Antibody substitutions against a DUF192 domain-containing protein

The target is a DUF192 domain-containing protein, or one domain of it: MKAGVIYRHEQPIVPMAWRADQPWSRLRGLLGRPPLTERGSQALWLVPCGGVHTFGMAYALDIVFLDRKGQIIDWFERLEPWHMRHCTGAYQTVEFAAGSLNWLNPEQGETWQWRST

The starting Fv, numbered sequentially along its heavy (H:) and light (L:) chains, is: VH: QVQLVESGGGVVRPGRSLRLSCAASGFTFSDSDMNWVRQAPGKGLEWVAYINAYGDSKYYRDSVKGRFTISRDDSKNTLYLQMNSLRTEDTAVYYCARFRYDINFETFKYIVDSVWGLGTTVTVSS VL: DIVMTQSPLSLSVTPGEPASISCRSSQSLDGDDGLTFLDWYLQKPGHSPQLLIYLVSNRFSGVPDRFSGSGSGTEYTLKISRVEAEDVGVYYCMQISEDRLTFGQGTKLEIK

Predicted starting complex, target first:
């Protein structure tokens, strides 16, 4: 996976975001790798991806769903272990440690961008 | 039913360019990551380039980086390889390939697949 | 880059006898998550490569159970319990690490 930063406009909002954009890196990300341990400062950006699960995980996730252009369609706070979510129209998915979205305050239609470090 | 068909191979002199095409059918091309793999006469397989389904992530083997460009046109279900500054060591059969690694969310079974075309021959000689 | 070294490079086998092909990587392919992207391919004469084994030990759909894969770290093995005439061709291991895919140099299997 590549390391990078998530931007809101030109402001960095997530300083350590791993990007999973290859079949093998997406498979690792869907299996909970790398683990997200720091609220608000770590993320896993999956592309293409329109759904996530927490089956077999020991911790909950905050989830943001994005379209092809990086516009926020929907989000879910605290997806507890042994659950799943899908978002129609989503092309990209960002995972966080639960509680991260209270700090980040996503808004529908807002654009997020991943940039490599 | 799933099919990949390469074209655009030929005989060229060193330093020239070629563009390879790969026509895809029988699957949703816009959702698929794609690869080029080559095989020199009498030699083994060698990965060349990768492009993700979104088209914004591309990787190359070191020996072709800066000379080759992978691209895709989802409206035509076609993968491309633009090969510039060709060298004699680029002589090979070029395969278009789809490598898929995924997991079924309901059953937790791996979904792994590998689909290859028949290849197109590129010969670079003086 | 990770180098994949296959052994032997050529193998001549009497039908019905076992065969074993090894693949050694220049560094460990083990993942912290228990995933190792090490696959085996067969290229029959005049054909494109076909997947046999994925993720070290999983048989691809339609692959006979006489084929098995194993290994960890830097050492990986493809075994054929009883070689048949249709098994003739060149066998490749393939690894995926970071953003790179690497094939072994191939092992040609022939019938005695």
């Amino acid at each position: 996976m590549k390391a990078g930063v998530i931007y809101r406009h030109e402001q960095p909002i997530v300083p350590m975001a791993w990007r999973a954009d290859q079949p093998w890196s997406r498979l690792r990300g869907l299996l909970g790798r790398p683990p997200l341990t720091e609220r608000g400062s770590q993320a896993l950006w999956l592309v293409p991806c329109g759904g996530v699960h927490t089956f077999g995980m020991a911790y909950a996730l905050d989830i943001v769903f994005l379209d092809r252009k990086g516009q926020i369609i929907d989000w879910f706070e605290r997806l507890e272990p042994w659950h799943m979510r899908h978002c129609t129209g989503a092309y990209q998915t960002v995972e966080f440690a639960a509680g991260s979205l209270n700090w980040l305050n996503p808004e529908q239609g807002e654009t997020w961008q991943w940039r490599s470090t | 039913q799933v099919q990949l068909v390469e074209s655009g191979g030929g005989v060229v002199r060193p330093g020239r360019s070629l563009r390879l095409s790969c026509a895809a059918s029988g699957f949703t091309f816009s959702d698929s990551d794609m690869n080029w793999v080559r095989q020199a006469p009498g030699k083994g397989l060698e990965w060349v380039a990768y492009i993700n389904a979104y088209g914004d992530s591309k990787y190359y083997r070191d020996s072709v980086k800066g000379r080759f460009t992978i691209s895709r046109d989802d409206s035509k279900n076609t993968l491309y390889l633009q090969m510039n500054s060709l060298r004699t060591e680029d002589t090979a059969v070029y395969y278009c390939a789809r490598f898929r690694y995924d997991i079924n969310f309901e059953t937790f079974k791996y979904i792994v697949d590998s689909v290859w075309g028949l290849g197109t021959t590129v010969t670079v000689s003086s | 880059d990770i180098v994949m070294t296959q052994s032997p490079l050529s193998l001549s086998v009497t039908p019905g006898e076992p065969a074993s092909i090894s693949c050694r990587s220049s560094q460990s392919l083990d993942g912290d998550d228990g995933l190792t992207f090490l696959d085996w391919y067969l290229q029959k004469p005049g054909h494109s490569p076909q997947l046999l084994i994925y993720l070290v030990s999983n048989r691809f759909s339609g692959v006979p159970d006489r084929f098995s894969g194993s290994g960890s770290g830097t050492e990986y093995t493809l075994k054929i319990s009883r070689v048949e005439a249709e098994d003739v061709g060149v066998y490749y291991c393939m690894q995926i690490s970071e953003d790179r895919l690497t094939f072994g140099q191939g092992t040609k299997l022939e019938i005695k």

All structures and binding outcomes here are computed, with no affinity measurements behind them.

In round 1, what does L:L35I do in CDR-L1, where the leucine's contacts are unknown because the starting antibody cannot be placed reliably on the target? It is predicted to be about neutral, so the start remains the parent, the best design so far. The placement stays uncertain, leaving no contacts to interpret.

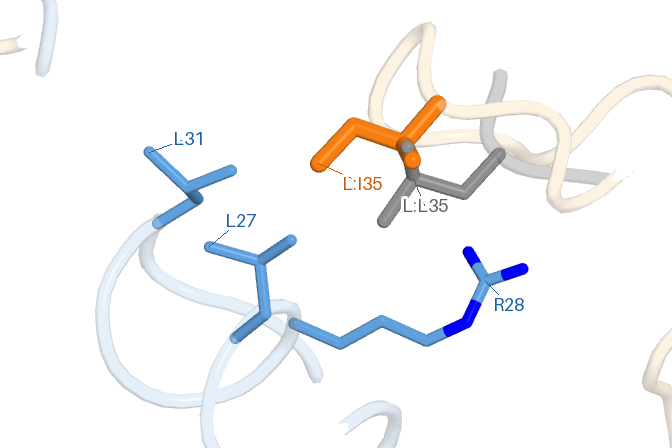
L:L35I is shown near target L27, R28 and L31, with the old side chain gray, the new one orange and target residues blue. Each close-up shows one of several predicted models, with close polar atoms joined by dashes; the discussion ignores those that don't recur across predictions.

How does L:D33Y fare in round 2, replacing a CDR-L1 aspartate that also has no assignable partner? The variant is predicted to bind more weakly and is dropped. It trades a negative charge for a bulky ring, but without a dependable complex the cause is unclear.

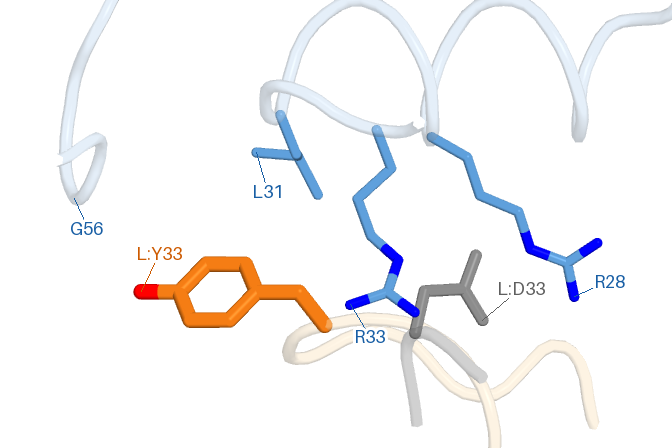
L:D33Y is shown with target R28, L31, R33 and G56.

What if round 3 returns to the CDR-L1 leucine with the smaller, polar L:L35T? This is expected to reduce affinity, and the parent stands. No binding mode emerges, though the contrast with isoleucine hints that a hydrophobic side chain suits this position.

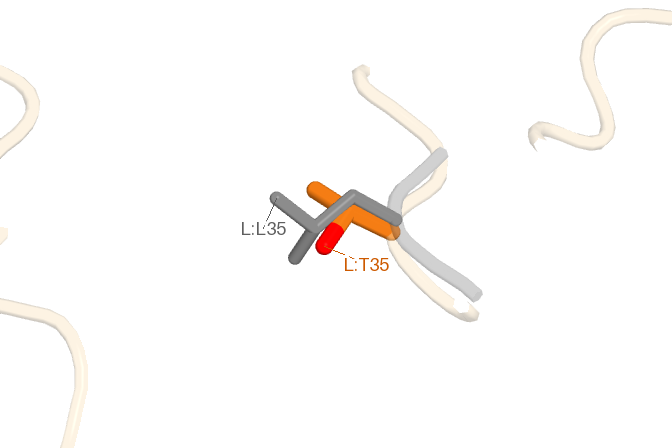
L:L35T is shown with the old binder laid onto the new pose and no target residue near enough to draw.

What follows in round 4 from H:F99W and H:Y101E, which replace CDR-H3 aromatics whose partners are unresolved? The result is a poorer predicted binder, and neither substitution is kept. The complex is still uncertain, and the effects of the larger ring and the new charge cannot be separated.

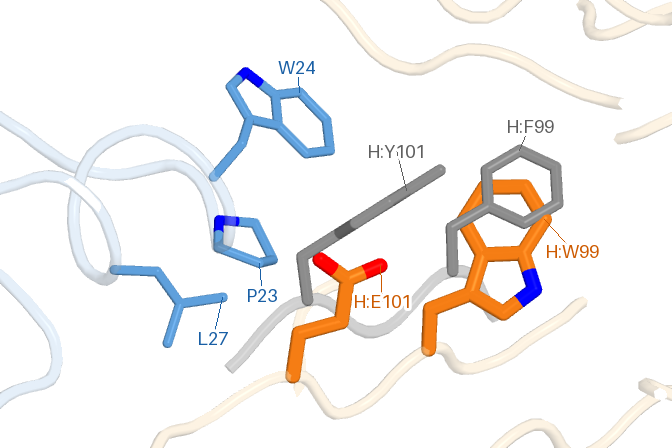
H:F99W and H:Y101E are shown with target P23, W24 and L27.

In round 5, what does H:Y54M do in CDR-H2, where the tyrosine likewise has no known contacts? The variant is predicted to bind far more tightly and becomes the parent. The antibody now takes a well-defined position, with H:M54 against target V47 and Y91. A flexible, nonpolar methionine probably fits these strand residues better than a rigid ring does.

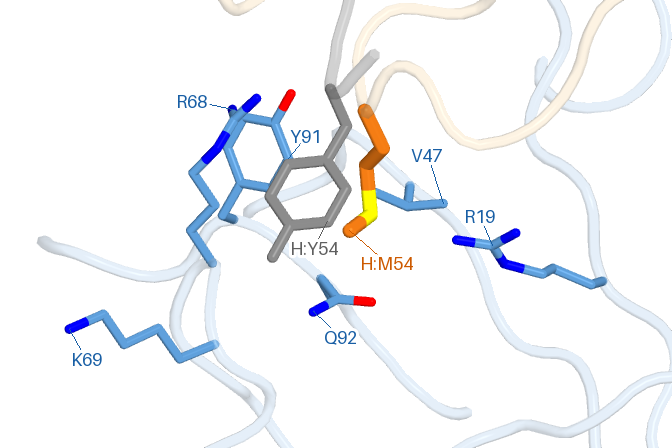
H:Y54M is shown among target R19, V47, R68, K69, Y91 and Q92.

How does methionine fare in round 6, where L:I96M replaces a CDR-L3 isoleucine resting on target W24? Predicted binding hardly changes, so the isoleucine stays. Methionine also meets W24. Elsewhere, H:M54 reaches target Q92, and the backbones of L:L35 and L:E98 gain hydrogen bonds to target R28 and Q22, while H:Y50 and H:Y101 lose contact with W24. These gains and losses may cancel.

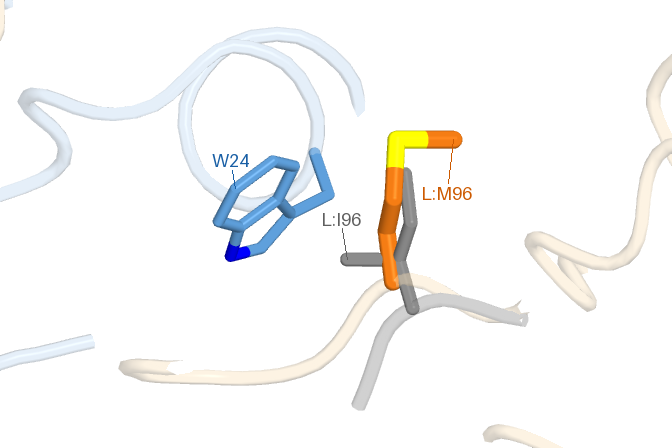
L:I96M is shown beside target W24.

In CDR-H1, H:D31 only grazes target P48 and Y91, while H:D33 lies against target P23 and forms a salt bridge with R26. What happens when round 7 combines H:D31S and H:D33E? The pair is expected to enhance affinity and is carried forward. Serine settles against P48, and glutamate keeps the aspartate's interactions, although H:Y50 loses target P23 and H:Y101 loses target L27. An uncharged residue may suit P48 better, or the longer acid may reach R26 more comfortably, but neither substitution can be credited alone.

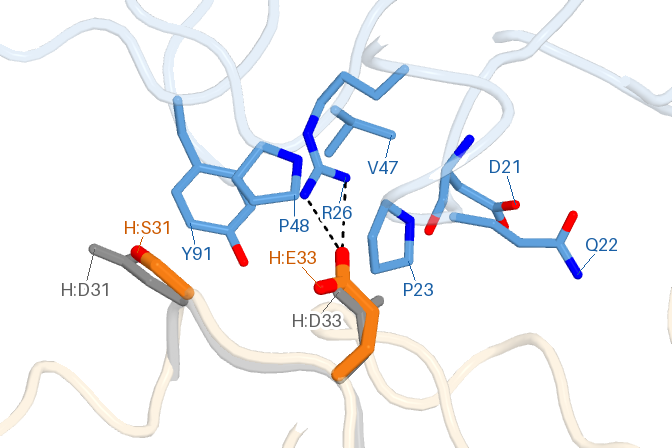
H:D31S and H:D33E are shown with target D21, Q22, P23, R26, V47, P48 and Y91.

What does L:I96A do in round 8, shrinking the isoleucine that touches target W24? It gives a better predicted binder, which becomes the parent. Alanine still contacts W24, while H:F105 loses its contact with target F55. The contacts do not explain the gain. Since isoleucine and methionine perform alike, a small side chain may simply leave the tryptophan more room.

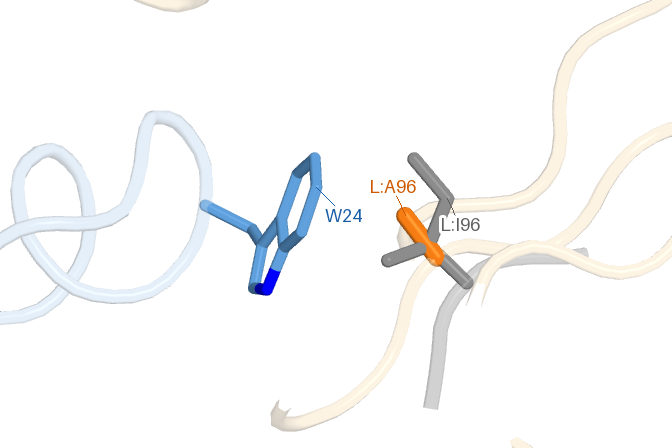
L:I96A is shown beside target W24.

In CDR-L1, L:F37 lies against the target's helical residues W24, L27 and R28. How does L:F37N fare in round 9? It is predicted to be strongly deleterious and is discarded. Asparagine retains only W24, and H:Y59 loses its hydrogen bond to target K2. A short polar amide probably cannot cover the nonpolar surface that the phenyl ring spans.

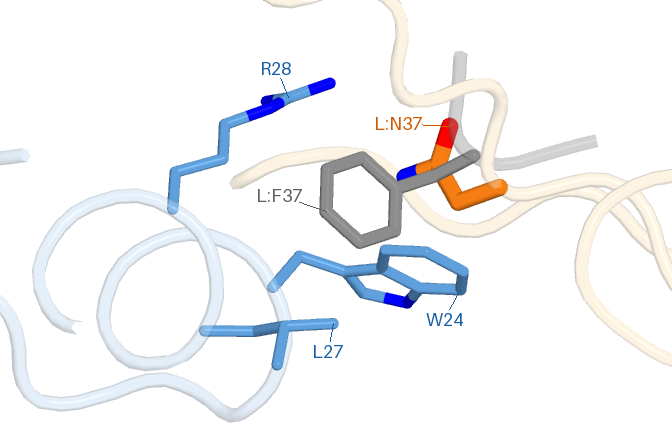
L:F37N is shown with target W24, L27 and R28.

What comes of H:S31I in round 10, enlarging the CDR-H1 serine that sits against target P48? Expected affinity is about the same, and the parent keeps serine. Isoleucine touches target Y91 as well as P48, and a backbone hydrogen bond to target R68 shifts from H:S30 to H:M54. The position seems to tolerate either uncharged side chain without rewarding extra bulk.

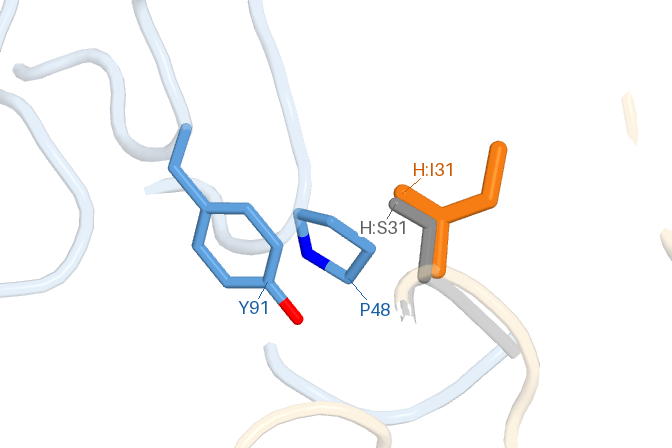
H:S31I is shown with target P48 and Y91.

In CDR-H2, H:N52 touches and hydrogen-bonds to target D21, whereas L:D32 in CDR-L1 has no lasting partner on the target. What do H:N52D and L:D32M do together in round 11? The variant is predicted to bind far more weakly and is set aside. H:D52 gains a salt bridge to target R19 but puts a negative charge beside D21, while L:M32 makes no persistent contact. H:S57 gains a hydrogen bond to D21, and H:D56 is no longer close to that acid. Replacing a hydrogen-bond donor with a repelling charge is a plausible cause, though the light-chain substitution may contribute.

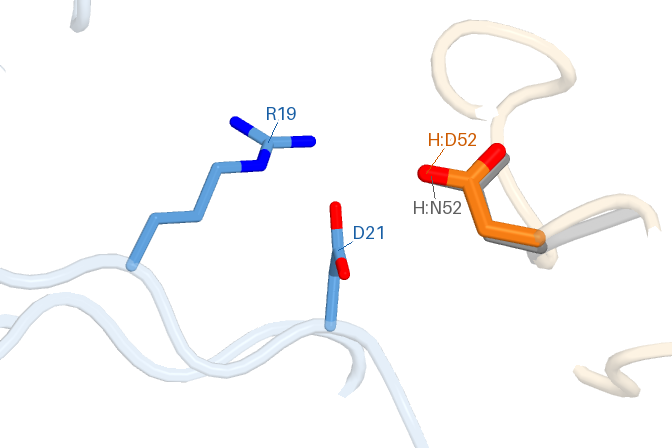
H:N52D is shown with target R19 and D21.

H:Y101 in CDR-H3 covers target P23, W24 and L27, while L:L35 meets target L27, R28 and L31, its backbone hydrogen-bonding to R28. What follows from H:Y101R with L:L35F in round 12? They are expected to reduce affinity sharply, so the parent is unchanged. Arginine keeps only P23, and phenylalanine loses L31 and the hydrogen bond. Other contacts rearrange: H:F108 gains target M84, for example, while H:S31 loses target P48. Poorer coverage of the helical patch probably matters, but either substitution could be responsible.

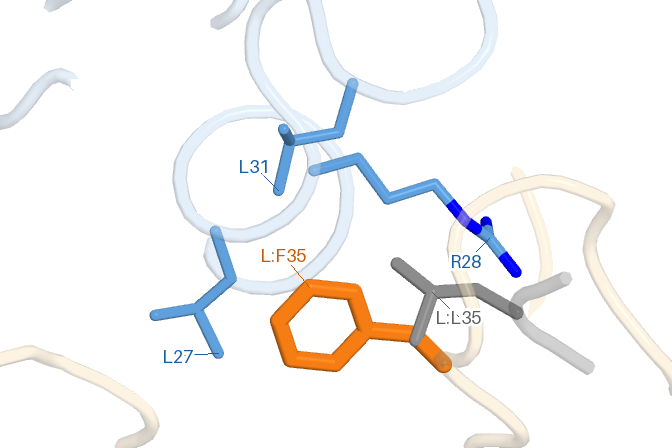
L:L35F is shown with target L27, R28 and L31.

H:E33 touches target P23 and pairs with R26, and H:F105 in CDR-H3 rests on target H53 and M84. How do H:E33V and H:F105V fare in round 13? They yield a much poorer predicted binder and are not kept. H:V33 retains P23 but loses the salt bridge, whereas H:V105 keeps the ring's partners and adds target F55. At target D21, H:S57 gains a hydrogen bond and H:Y50 loses its bond to the backbone. The missing salt bridge is the likeliest explanation, although neither valine is tested alone.

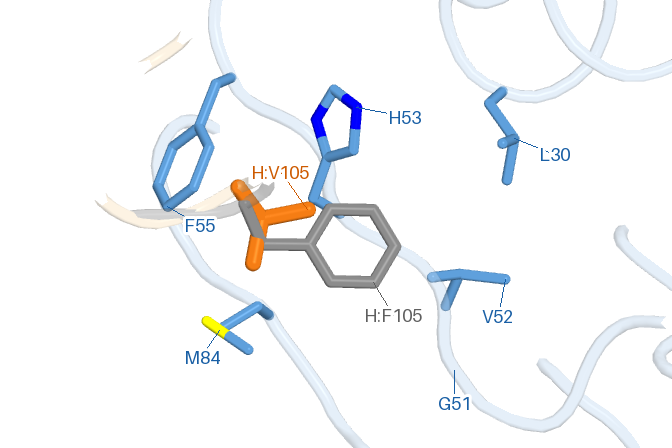
H:F105V is shown among target L30, G51, V52, H53, F55 and M84.

In round 14, what does L:S97V do to a CDR-L3 serine that just brushes target W24? It is predicted to be roughly neutral, and the serine stays. Valine is equally marginal to W24, which suggests that this side chain contributes little to the interface.

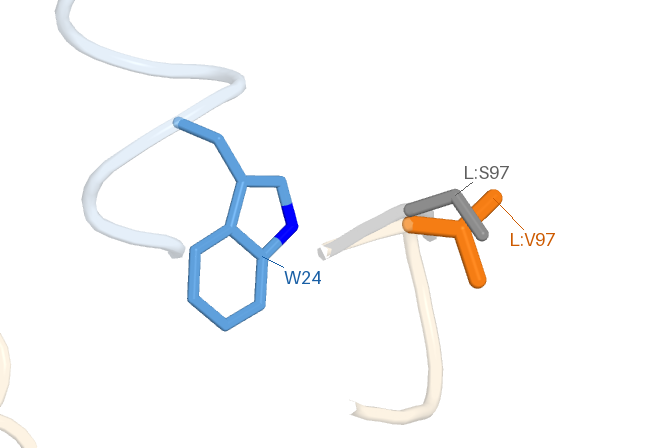
L:S97V is shown beside target W24.

The best design overall comes from round 8 and is predicted to bind far more tightly than the start. It carries H:D31S, H:D33E, H:Y54M and L:I96A: VH: QVQLVESGGGVVRPGRSLRLSCAASGFTFSSSEMNWVRQAPGKGLEWVAYINAMGDSKYYRDSVKGRFTISRDDSKNTLYLQMNSLRTEDTAVYYCARFRYDINFETFKYIVDSVWGLGTTVTVSS VL: DIVMTQSPLSLSVTPGEPASISCRSSQSLDGDDGLTFLDWYLQKPGHSPQLLIYLVSNRFSGVPDRFSGSGSGTEYTLKISRVEAEDVGVYYCMQASEDRLTFGQGTKLEIK

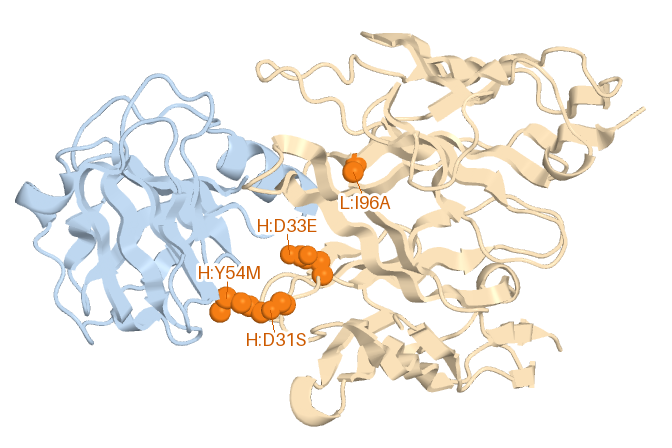
The whole final complex is shown with the target pale blue, the binder pale orange and side chains that differ from the start as orange spheres.

The predictions favor aromatic and aliphatic cover over the target's helical patch of P23, W24, L27, R28 and L31. H:Y101, L:F37 and L:L35 supply much of it, helped by H:I103, H:Y110 and L:L101, with a small alanine at L:96 beside W24. They also favor methionine at H:54 against target V47 and Y91, the single substitution with the largest predicted benefit. H:F105 and H:F108 extend the modelled interface over target H53, M84, F55 and W82.

Around these surfaces, the favored design matches polar groups: H:E33 pairs with target R26, L:D33 with R28, H:D56 with R19 and framework H:D74 with R68, while neutral H:N52 hydrogen-bonds to target D21. Extra hydrophobic bulk at H:31 or L:97 brings no clear computed gain. The predictions argue against tyrosine at H:54 or L:33 and against small polar residues at L:35 or L:37. On the less certain evidence of paired substitutions, they also discourage a charge at H:101, an acid at H:52 and loss of the acid at H:33.